The target is an NADPH-dependent FMN reductase from Chloroflexota, possibly a single domain of the protein.

Target sequence: MKKPIKILGISGSIRKESYNTLLIMETQKISKDLLENEMHISIYPLNNIPIYNNDLESDFHFPKEVEKFRDLIRDSDALLISSPEYNGSVTGVLKNALDWASRKDNHPTRPLEGKAVAIIGAGGGSGTKNSQKHLQSILIHTKSTIIDNTYVGIEHTWKYVNNNHIDDSNILEKLTKVAQDIYKYCLNEK

Starting minibinder: VTRFPRISLRILERFRAAGGKPEERRAIRREYLELFLEHLRRSRRSGDDDDDDDLEERLRRLRR

Modelled complex:
Amino acid sequence: MKKPIKILGISGSIRKESYNTLLIMETQKISKDLLENEMHISIYPLNNIPIYNNDLESDFHFPKEVEKFRDLIRDSDALLISSPEYNGSVTGVLKNALDWASRKDNHPTRPLEGKAVAIIGAGGGSGTKNSQKHLQSILIHTKSTIIDNTYVGIEHTWKYVNNNHIDDSNILEKLTKVAQDIYKYCLNEK
Amino acid sequence: VTRFPRISLRILERFRAAGGKPEERRAIRREYLELFLEHLRRSRRSGDDDDDDDLEERLRRLRR
């Protein structure tokens, strides 16, 4: 029996009602509705990942939430990262999580090494184009593989959000394309 | 240059409108997967808008 493709969703924003968490949730709903037995998206919040400090790791042992995060990355077929743009760049919480995920352990490769990643974003006044470019540079350094997915960089996201839900057909069409792009990529790698 | 994401959105809308009807939802999902895999096969040969139009018509007939 073939197992569904497993995607780990990561929001670069931890605030309540994050637009970027909402984008991942909307993509998760689309995947569940159209691709339930083919692709599953889970979401891991970064709220409880501690600030990176080398003193917190010892002999390839990491804080509990970091170990869980790293295991989820290893177990996934690809990542879906949705992030706002803070100060023209990636968020501190996202960079911090990636710093933890890039640490060496007992495995022959690091969790991000060779990991396929799809990148999207949403902002208030920014389409997140610059933060997505910076994230790509970070992931090239961690030797991840960036999926060439359809661009999603939503400006003025508050215009499209109603009761923590997105009804805009153009945005939903783009998120559907992102899910399809990830699925197509993962299918071709098998 | 392909309309398959918009076609997919219309299928998603039909799926969601069939809430509470699990047999209909399974049929819609099965039809979608068939069309999606066909779309992926055709996209390897450069997109053709006529192929997308044909897929829309086949969806319409099958979904009756």

All structures here were computed rather than measured, and every statement about binding rests on a prediction of interface quality.

## Step 1: L40E

The edit L40E, in the binder's second helix, gave a predicted loss against the starting design. Leu40 had rested against the target's Tyr183 and Lys184, and with glutamate there the model could not place the binder reliably. A nearby lysine can make an acid look attractive, but much of its side chain is hydrocarbon. Leucine probably suited that stem and the tyrosine ring better than a charged group did. The edit was dropped.

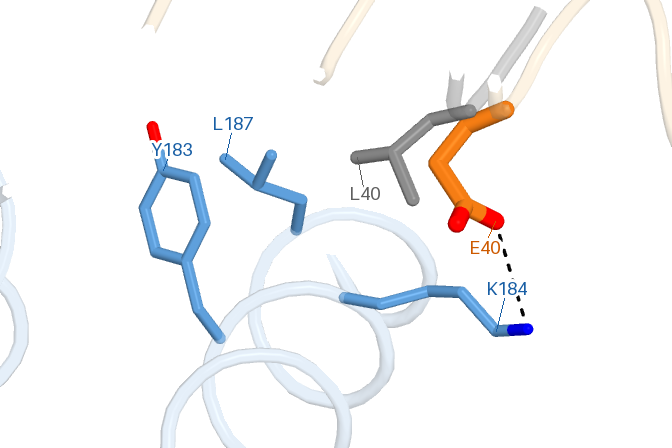
L40E is shown with the old side chain in gray, the new one in orange, and the target's Tyr183, Lys184 and Leu187 in blue. In every panel, a dashed line is a polar contact in that particular model; the discussion ignores those that don't recur across predictions.

## Step 2: S43E

With S43E, about a turn further along the same helix, computed binding went up. Ser43 had only grazed the target's Lys184, whereas the longer Glu43 formed a salt bridge with it. Glutamate thus fared differently at two positions beside the same lysine, probably because here it could reach the charged tip without displacing a hydrophobic contact. This variant became the best design so far.

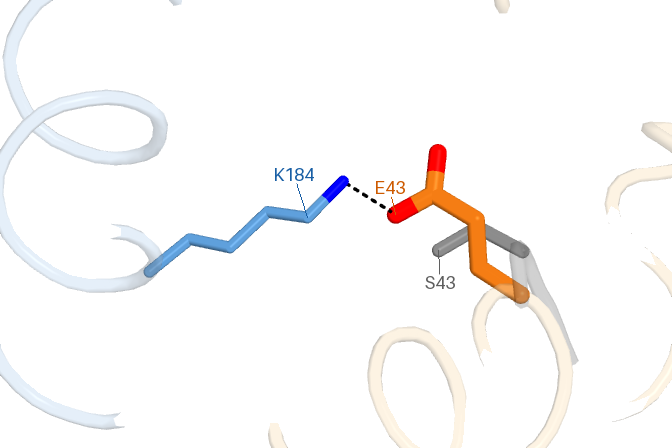
S43E is shown beside the target's Lys184.

## Step 3: S8T, L12I and R29N

Together, S8T and L12I in the first helix and R29N in the second produced a large predicted loss. The binder's Ser8 had hydrogen-bonded to the target's Gln180, and Leu12 had lain against the target's Asp33 and Leu34. The binder's Arg29 had made a salt bridge with the target's Glu36 and a hydrogen bond to the backbone of Asp33.

The variant had no dependable binding mode. Threonine and isoleucine branch close to the backbone, which alters their fit in a helix, and asparagine lacks arginine's reach and charge. Any of these could have mattered, and none of the edits was kept.

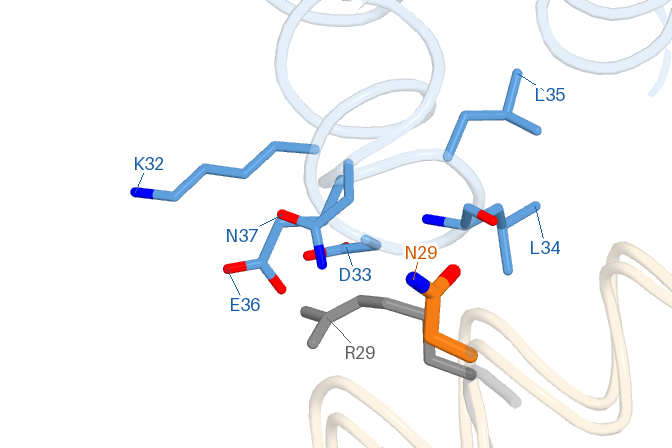
R29N is shown with the target's stretch from Lys32 to Asn37.

## Step 4: G19A, R25Q and R45E

A variant carrying G19A, R25Q and R45E outperformed the best design so far in silico. Position 19 lay in a binder loop and the other two in the second helix, and none held a steady contact with the target before or after. The contacts therefore did not explain the gain. A stiffer loop or a changed surface charge might have contributed, but no single edit could be credited. All three were carried forward.

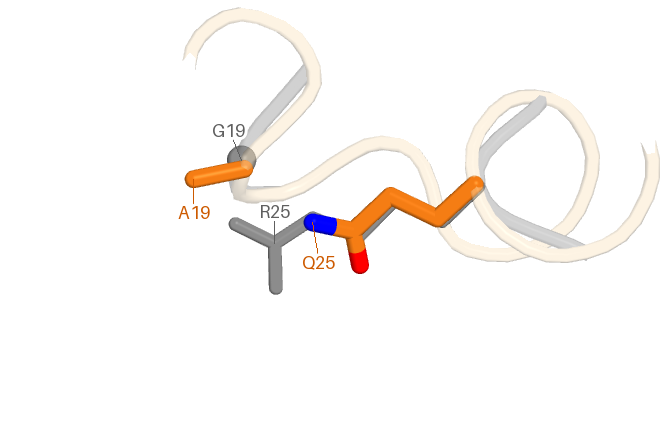
G19A and R25Q are shown, with no target residue near enough to draw.

## Step 5: F15A

F15A, in the first helix, was computed to be strongly unfavorable. The ring of Phe15 had leaned on the target's Asp33, and once it was cut back to a methyl group, the binder's placement became uncertain. The ring may have shielded this part of the interface or braced the binder's own helices, neither of which alanine could do well. Phenylalanine stayed.

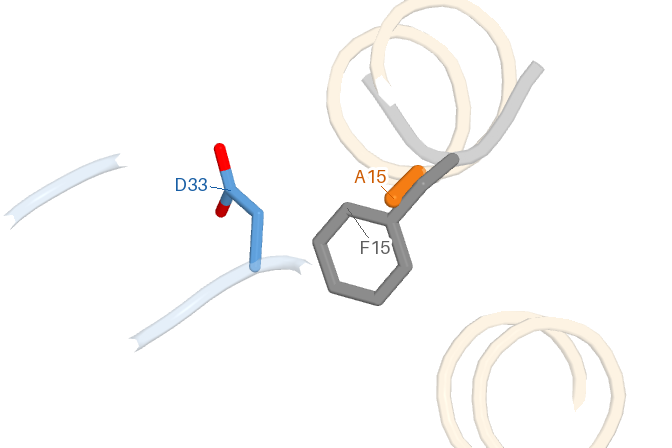
F15A is shown next to the target's Asp33.

## Step 6: R44H

Computed binding was about the same after R44H, in the second helix. Arg44 had hydrogen-bonded to the target's Asn188, while the shorter histidine found no lasting partner. Elsewhere, the binder's Arg16 came close to the like-charged Lys29 of the target. The bond to Asn188 appeared dispensable, as exposed hydrogen bonds often are when water can replace them. The edit was not adopted.

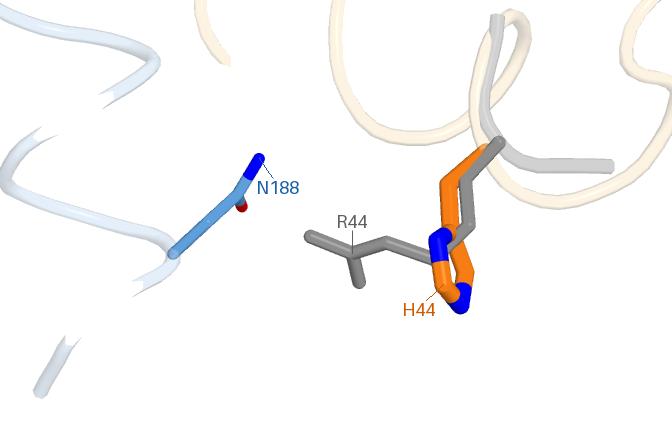
R44H is shown near the target's Asn188.

## Step 7: R29Y, Y32L and E43L

The combination of R29Y, Y32L and E43L, all in the second helix, made the design far less likely to bind, by the model. The binder's Arg29 and Glu43 had formed salt bridges with the target's Glu36 and Lys184, respectively. Its Tyr32 had nestled against the target's Leu34 and Leu35 while hydrogen-bonding to Gln180.

No trustworthy arrangement of the complex emerged. The replacements could not form salt bridges, and leucine offered neither tyrosine's ring nor its hydroxyl. The loss could not be divided among the edits, and all were discarded.

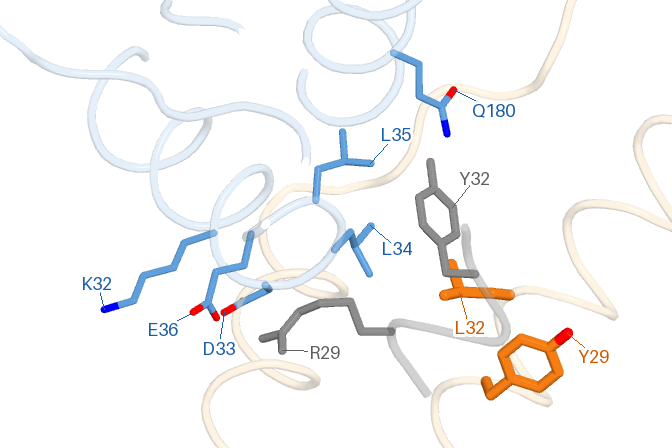
R29Y and Y32L are shown with the variant laid onto the earlier design's pose, near the target's Lys32 to Glu36 and Gln180.

## Step 8: L9Q, L12A and R29Y

With L9Q, L12A and R29Y, computed binding went down sharply. In the first helix, Leu9 had touched the target's Ser169, Leu172 and Glu173, and Leu12 had covered the target's Ile30, Asp33 and Leu34. The model could not settle on a position for the variant. Making one leucine polar and shrinking the other plausibly weakened the hydrophobic face, but the binder also gave up Arg29 and its pairing with the target's Glu36. The cause remained unresolved, and the variant was set aside.

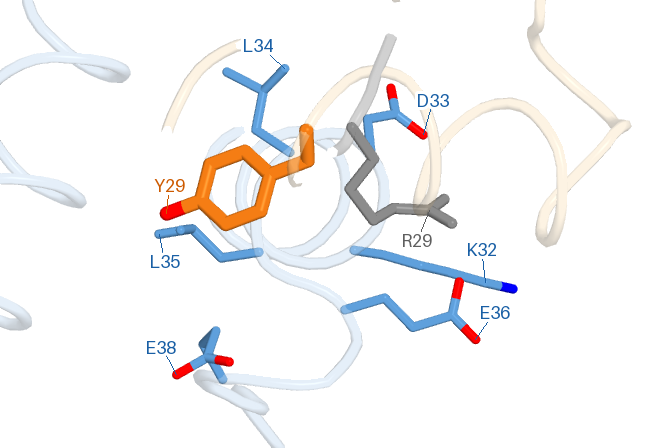
R29Y is shown with the variant laid onto the earlier design's pose, beside the target's Lys32 to Glu36 and Glu38.

## Step 9: F15H

F15H underperformed in silico, though by less than F15A had. His15 still lay against the target's Asp33, but the binder's Arg29 now merely touched that residue and lost the hydrogen bond to its backbone. The order of phenylalanine, then histidine, then alanine suggested that a ring helped here and that a larger, nonpolar ring helped most. Phe15 was retained.

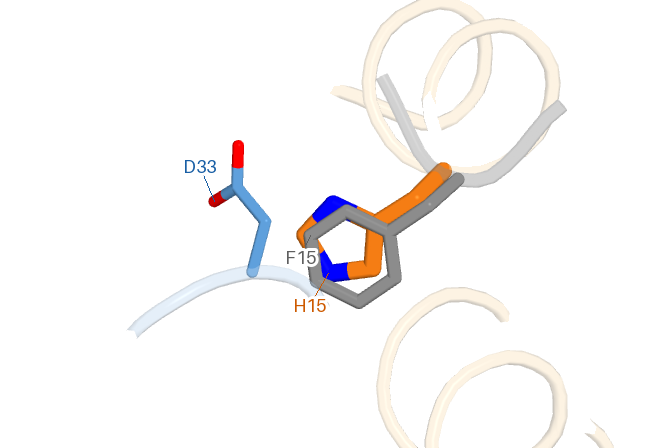
F15H is shown against the target's Asp33.

## Step 10: I11F

I11F, in the first helix, brought neither a predicted gain nor a predicted loss. Ile11 had only brushed the target's Leu34, and phenylalanine did no more, while the binder's Tyr32 lost contact with the target's Leu35. The extra bulk apparently found nothing to fill at this edge of the interface, and the edit was left out.

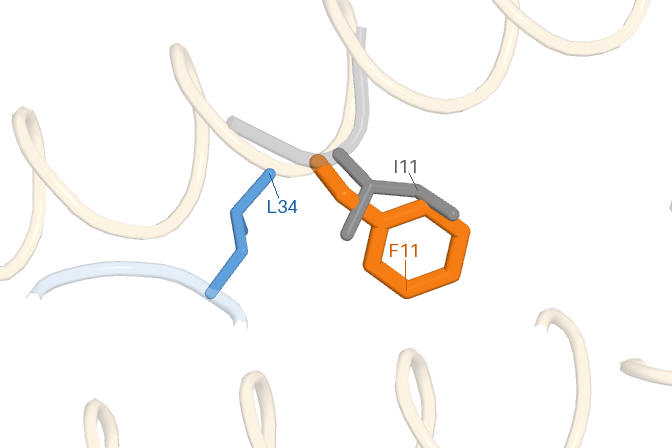
I11F is shown near the target's Leu34.

## Step 11: P5V

P5V, early in the first helix, was computed to be favorable. Valine sat against the target's Glu173 and Lys177, just as proline had, so no new partner explained the gain. It may have fitted their hydrocarbon stems better, or helped the helix by restoring the backbone NH that proline lacks. The binder's Arg44 lost its hydrogen bond to the target's Asn188, again suggesting that this bond mattered little. The variant became the best design so far.

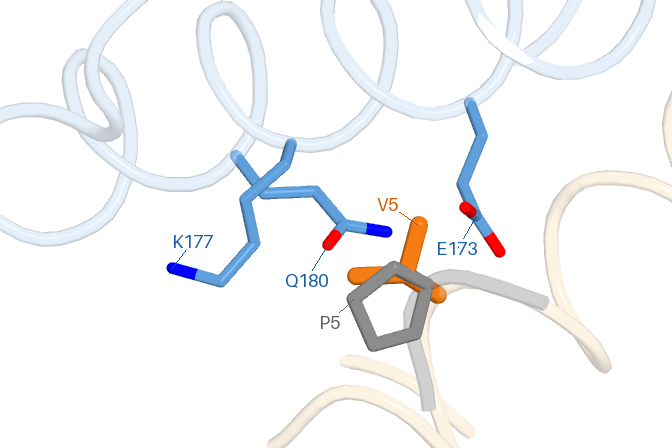
P5V is shown with the target's Glu173, Lys177 and Gln180.

## Step 12: D53A

After D53A, in the third helix, the design was about as likely to bind as before, by the model. Neither aspartate nor alanine kept up any contact with the target. Alanine generally favors helices more than aspartate does, but any such effect away from the interface did not register. Asp53 stayed.

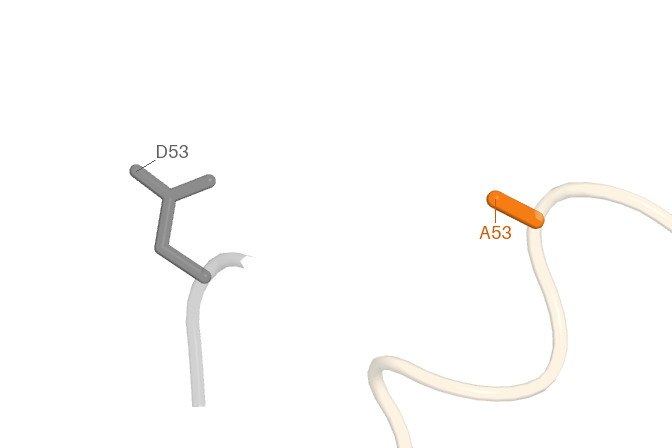
D53A is shown with the old binder laid onto the new pose and no target residue close enough to draw.

## Step 13: F4L

The edit F4L, in the first helix, left computed binding essentially level. Phe4 had pressed against the target's Gln180, which leucine scarcely reached. Meanwhile the binder's Leu33 and Leu37 gained contact with the target's Leu35 and Tyr183, respectively, and its Arg29 lost a hydrogen bond to the backbone of the target's Lys32. These shifts may have offset one another. The ring seemed less essential here than at position 15, but the edit was not kept.

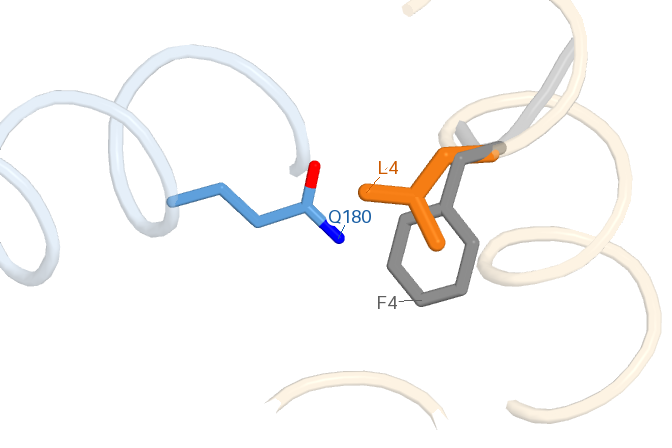
F4L is shown beside the target's Gln180.

## Step 14: L12F

A large predicted loss followed L12F. Phenylalanine kept leucine's contacts with the target's Asp33 and Leu34 and also reached Ile30. However, the binder's Phe4 came away from the target's Gln180, Leu9 came away from Leu172, and Arg29 lost its bond to the backbone of the target's Lys32.

The ring was probably too bulky and wedged the first helix out of place, so an added local contact came at the expense of others. The earlier variants with isoleucine or alanine here were also consistent with a need for leucine's shape, although they carried other edits. Leu12 was kept.

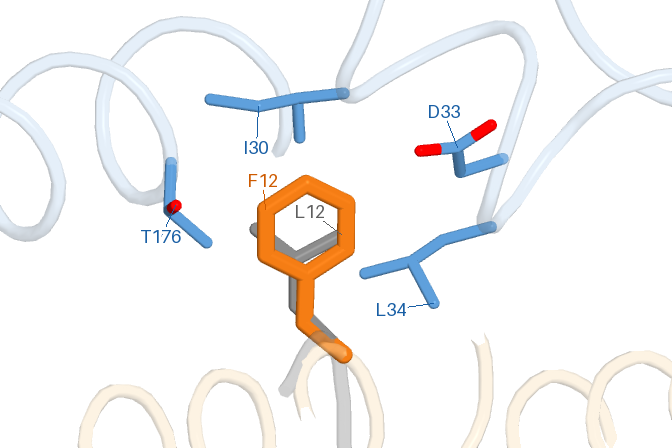
L12F is shown among the target's Ile30, Asp33, Leu34 and Thr176.

## Step 15: R29L

On its own, R29L underperformed the best design so far by a wide margin in silico. The binder's Arg29 had hydrogen-bonded to the backbone of the target's Lys32 and Asp33, lain along Leu34 and Glu36, and formed a salt bridge with Glu36. With leucine, the model found no convincing docking.

These target residues lie where a helix ends and a loop begins. Backbone carbonyls at such a helix end lack their usual partners, and arginine can donate hydrogen bonds to them while pairing with a nearby acid. Leucine, asparagine and tyrosine cannot do both, which may partly explain the losses in steps 3, 7 and 8 as well. Arginine remained.

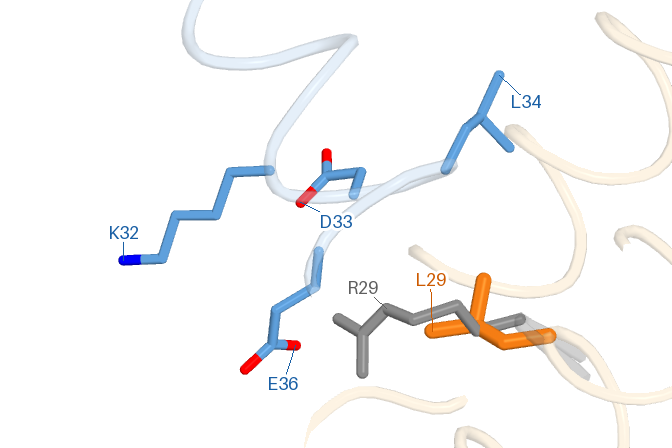
R29L is shown with the target's Lys32, Asp33, Leu34 and Glu36.

## Step 16: L37R

L37R, in the second helix, was computed to be roughly neutral. Leu37 had made only glancing contact with the target's Tyr183 and Leu187. Arginine formed a salt bridge with the target's Glu38 but also approached its positively charged Lys2. Attraction and repulsion may have cancelled, and the edit was not taken up.

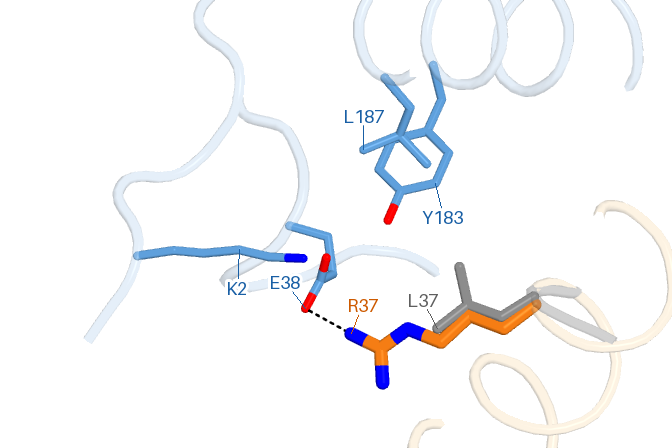
L37R is shown with the target's Lys2, Glu38, Tyr183 and Leu187.

## Step 17: L9V

L9V, in the first helix, yielded a predicted gain. Valine preserved leucine's contacts with the target's Leu172 and Glu173 and added one with Thr176. The shorter side chain, still nonpolar unlike the glutamine of step 8, may have let the binder sit more snugly against this target helix. The edit was carried forward.

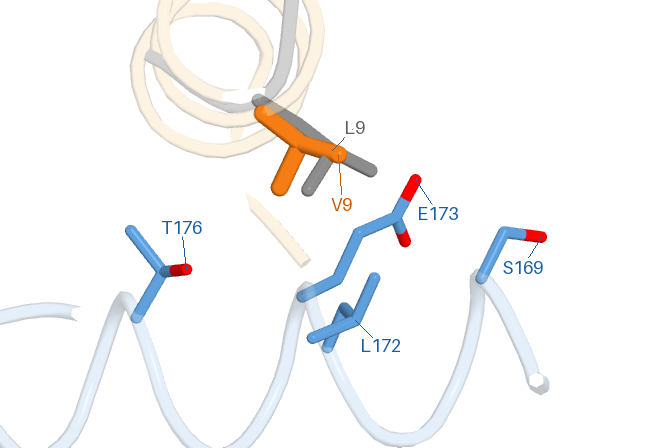
L9V is shown with the target's Ser169, Leu172, Glu173 and Thr176.

## The final design and its interface

The design from step 17 was the best overall. It combined P5V, L9V, G19A, R25Q, S43E and R45E, had a confidently modelled interface, and far outperformed the starting design in silico.

Final minibinder: VTRFVRISVRILERFRAAAGKPEEQRAIRREYLELFLEHLRRERESGDDDDDDDLEERLRRLRR

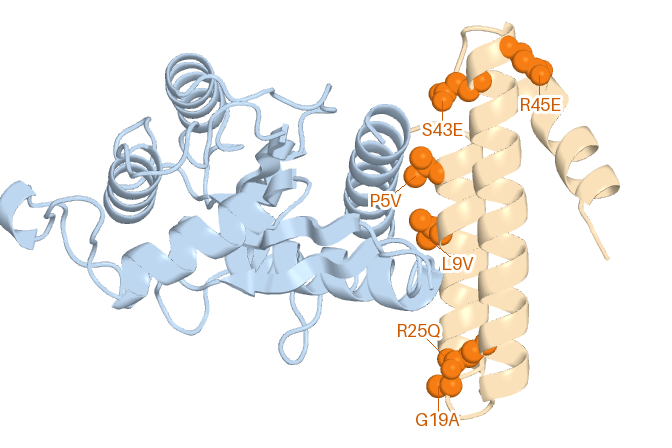
The whole final complex is shown with the target in pale blue, the binder in pale orange, and the side chains that differ from the start as orange spheres.

On the binder's first helix, the predictions favored closely fitted nonpolar side chains. These were valine at positions 5 and 9 against the target's Leu172 to Lys177, leucine at 12 against its Ile30, Asp33 and Leu34, and phenylalanine at 15 over Asp33. On the second helix, they favored arginine at 29 for the target's helix end and Glu36, leucine at 40 alongside the target's Lys184, and glutamate at 43 to pair with that lysine's charge.

Other contacts were present in the final model but were never tested singly. The binder's Ser8 and Tyr32 hydrogen-bonded to the target's Gln180, and its Arg16 formed salt bridges with the target's Glu26 and Asp33. The binder's Phe36 lay against the target's Leu35, Gln180 and Tyr183.

The edits tried at binder positions 4, 11, 37, 44 and 53 made little predicted difference, and those at 19, 25 and 45 were favored as a group without steady target contact. The predictions argued against a bulky ring at 12, a small or polar residue at 15, an acid at 40, and giving up the arginine at 29.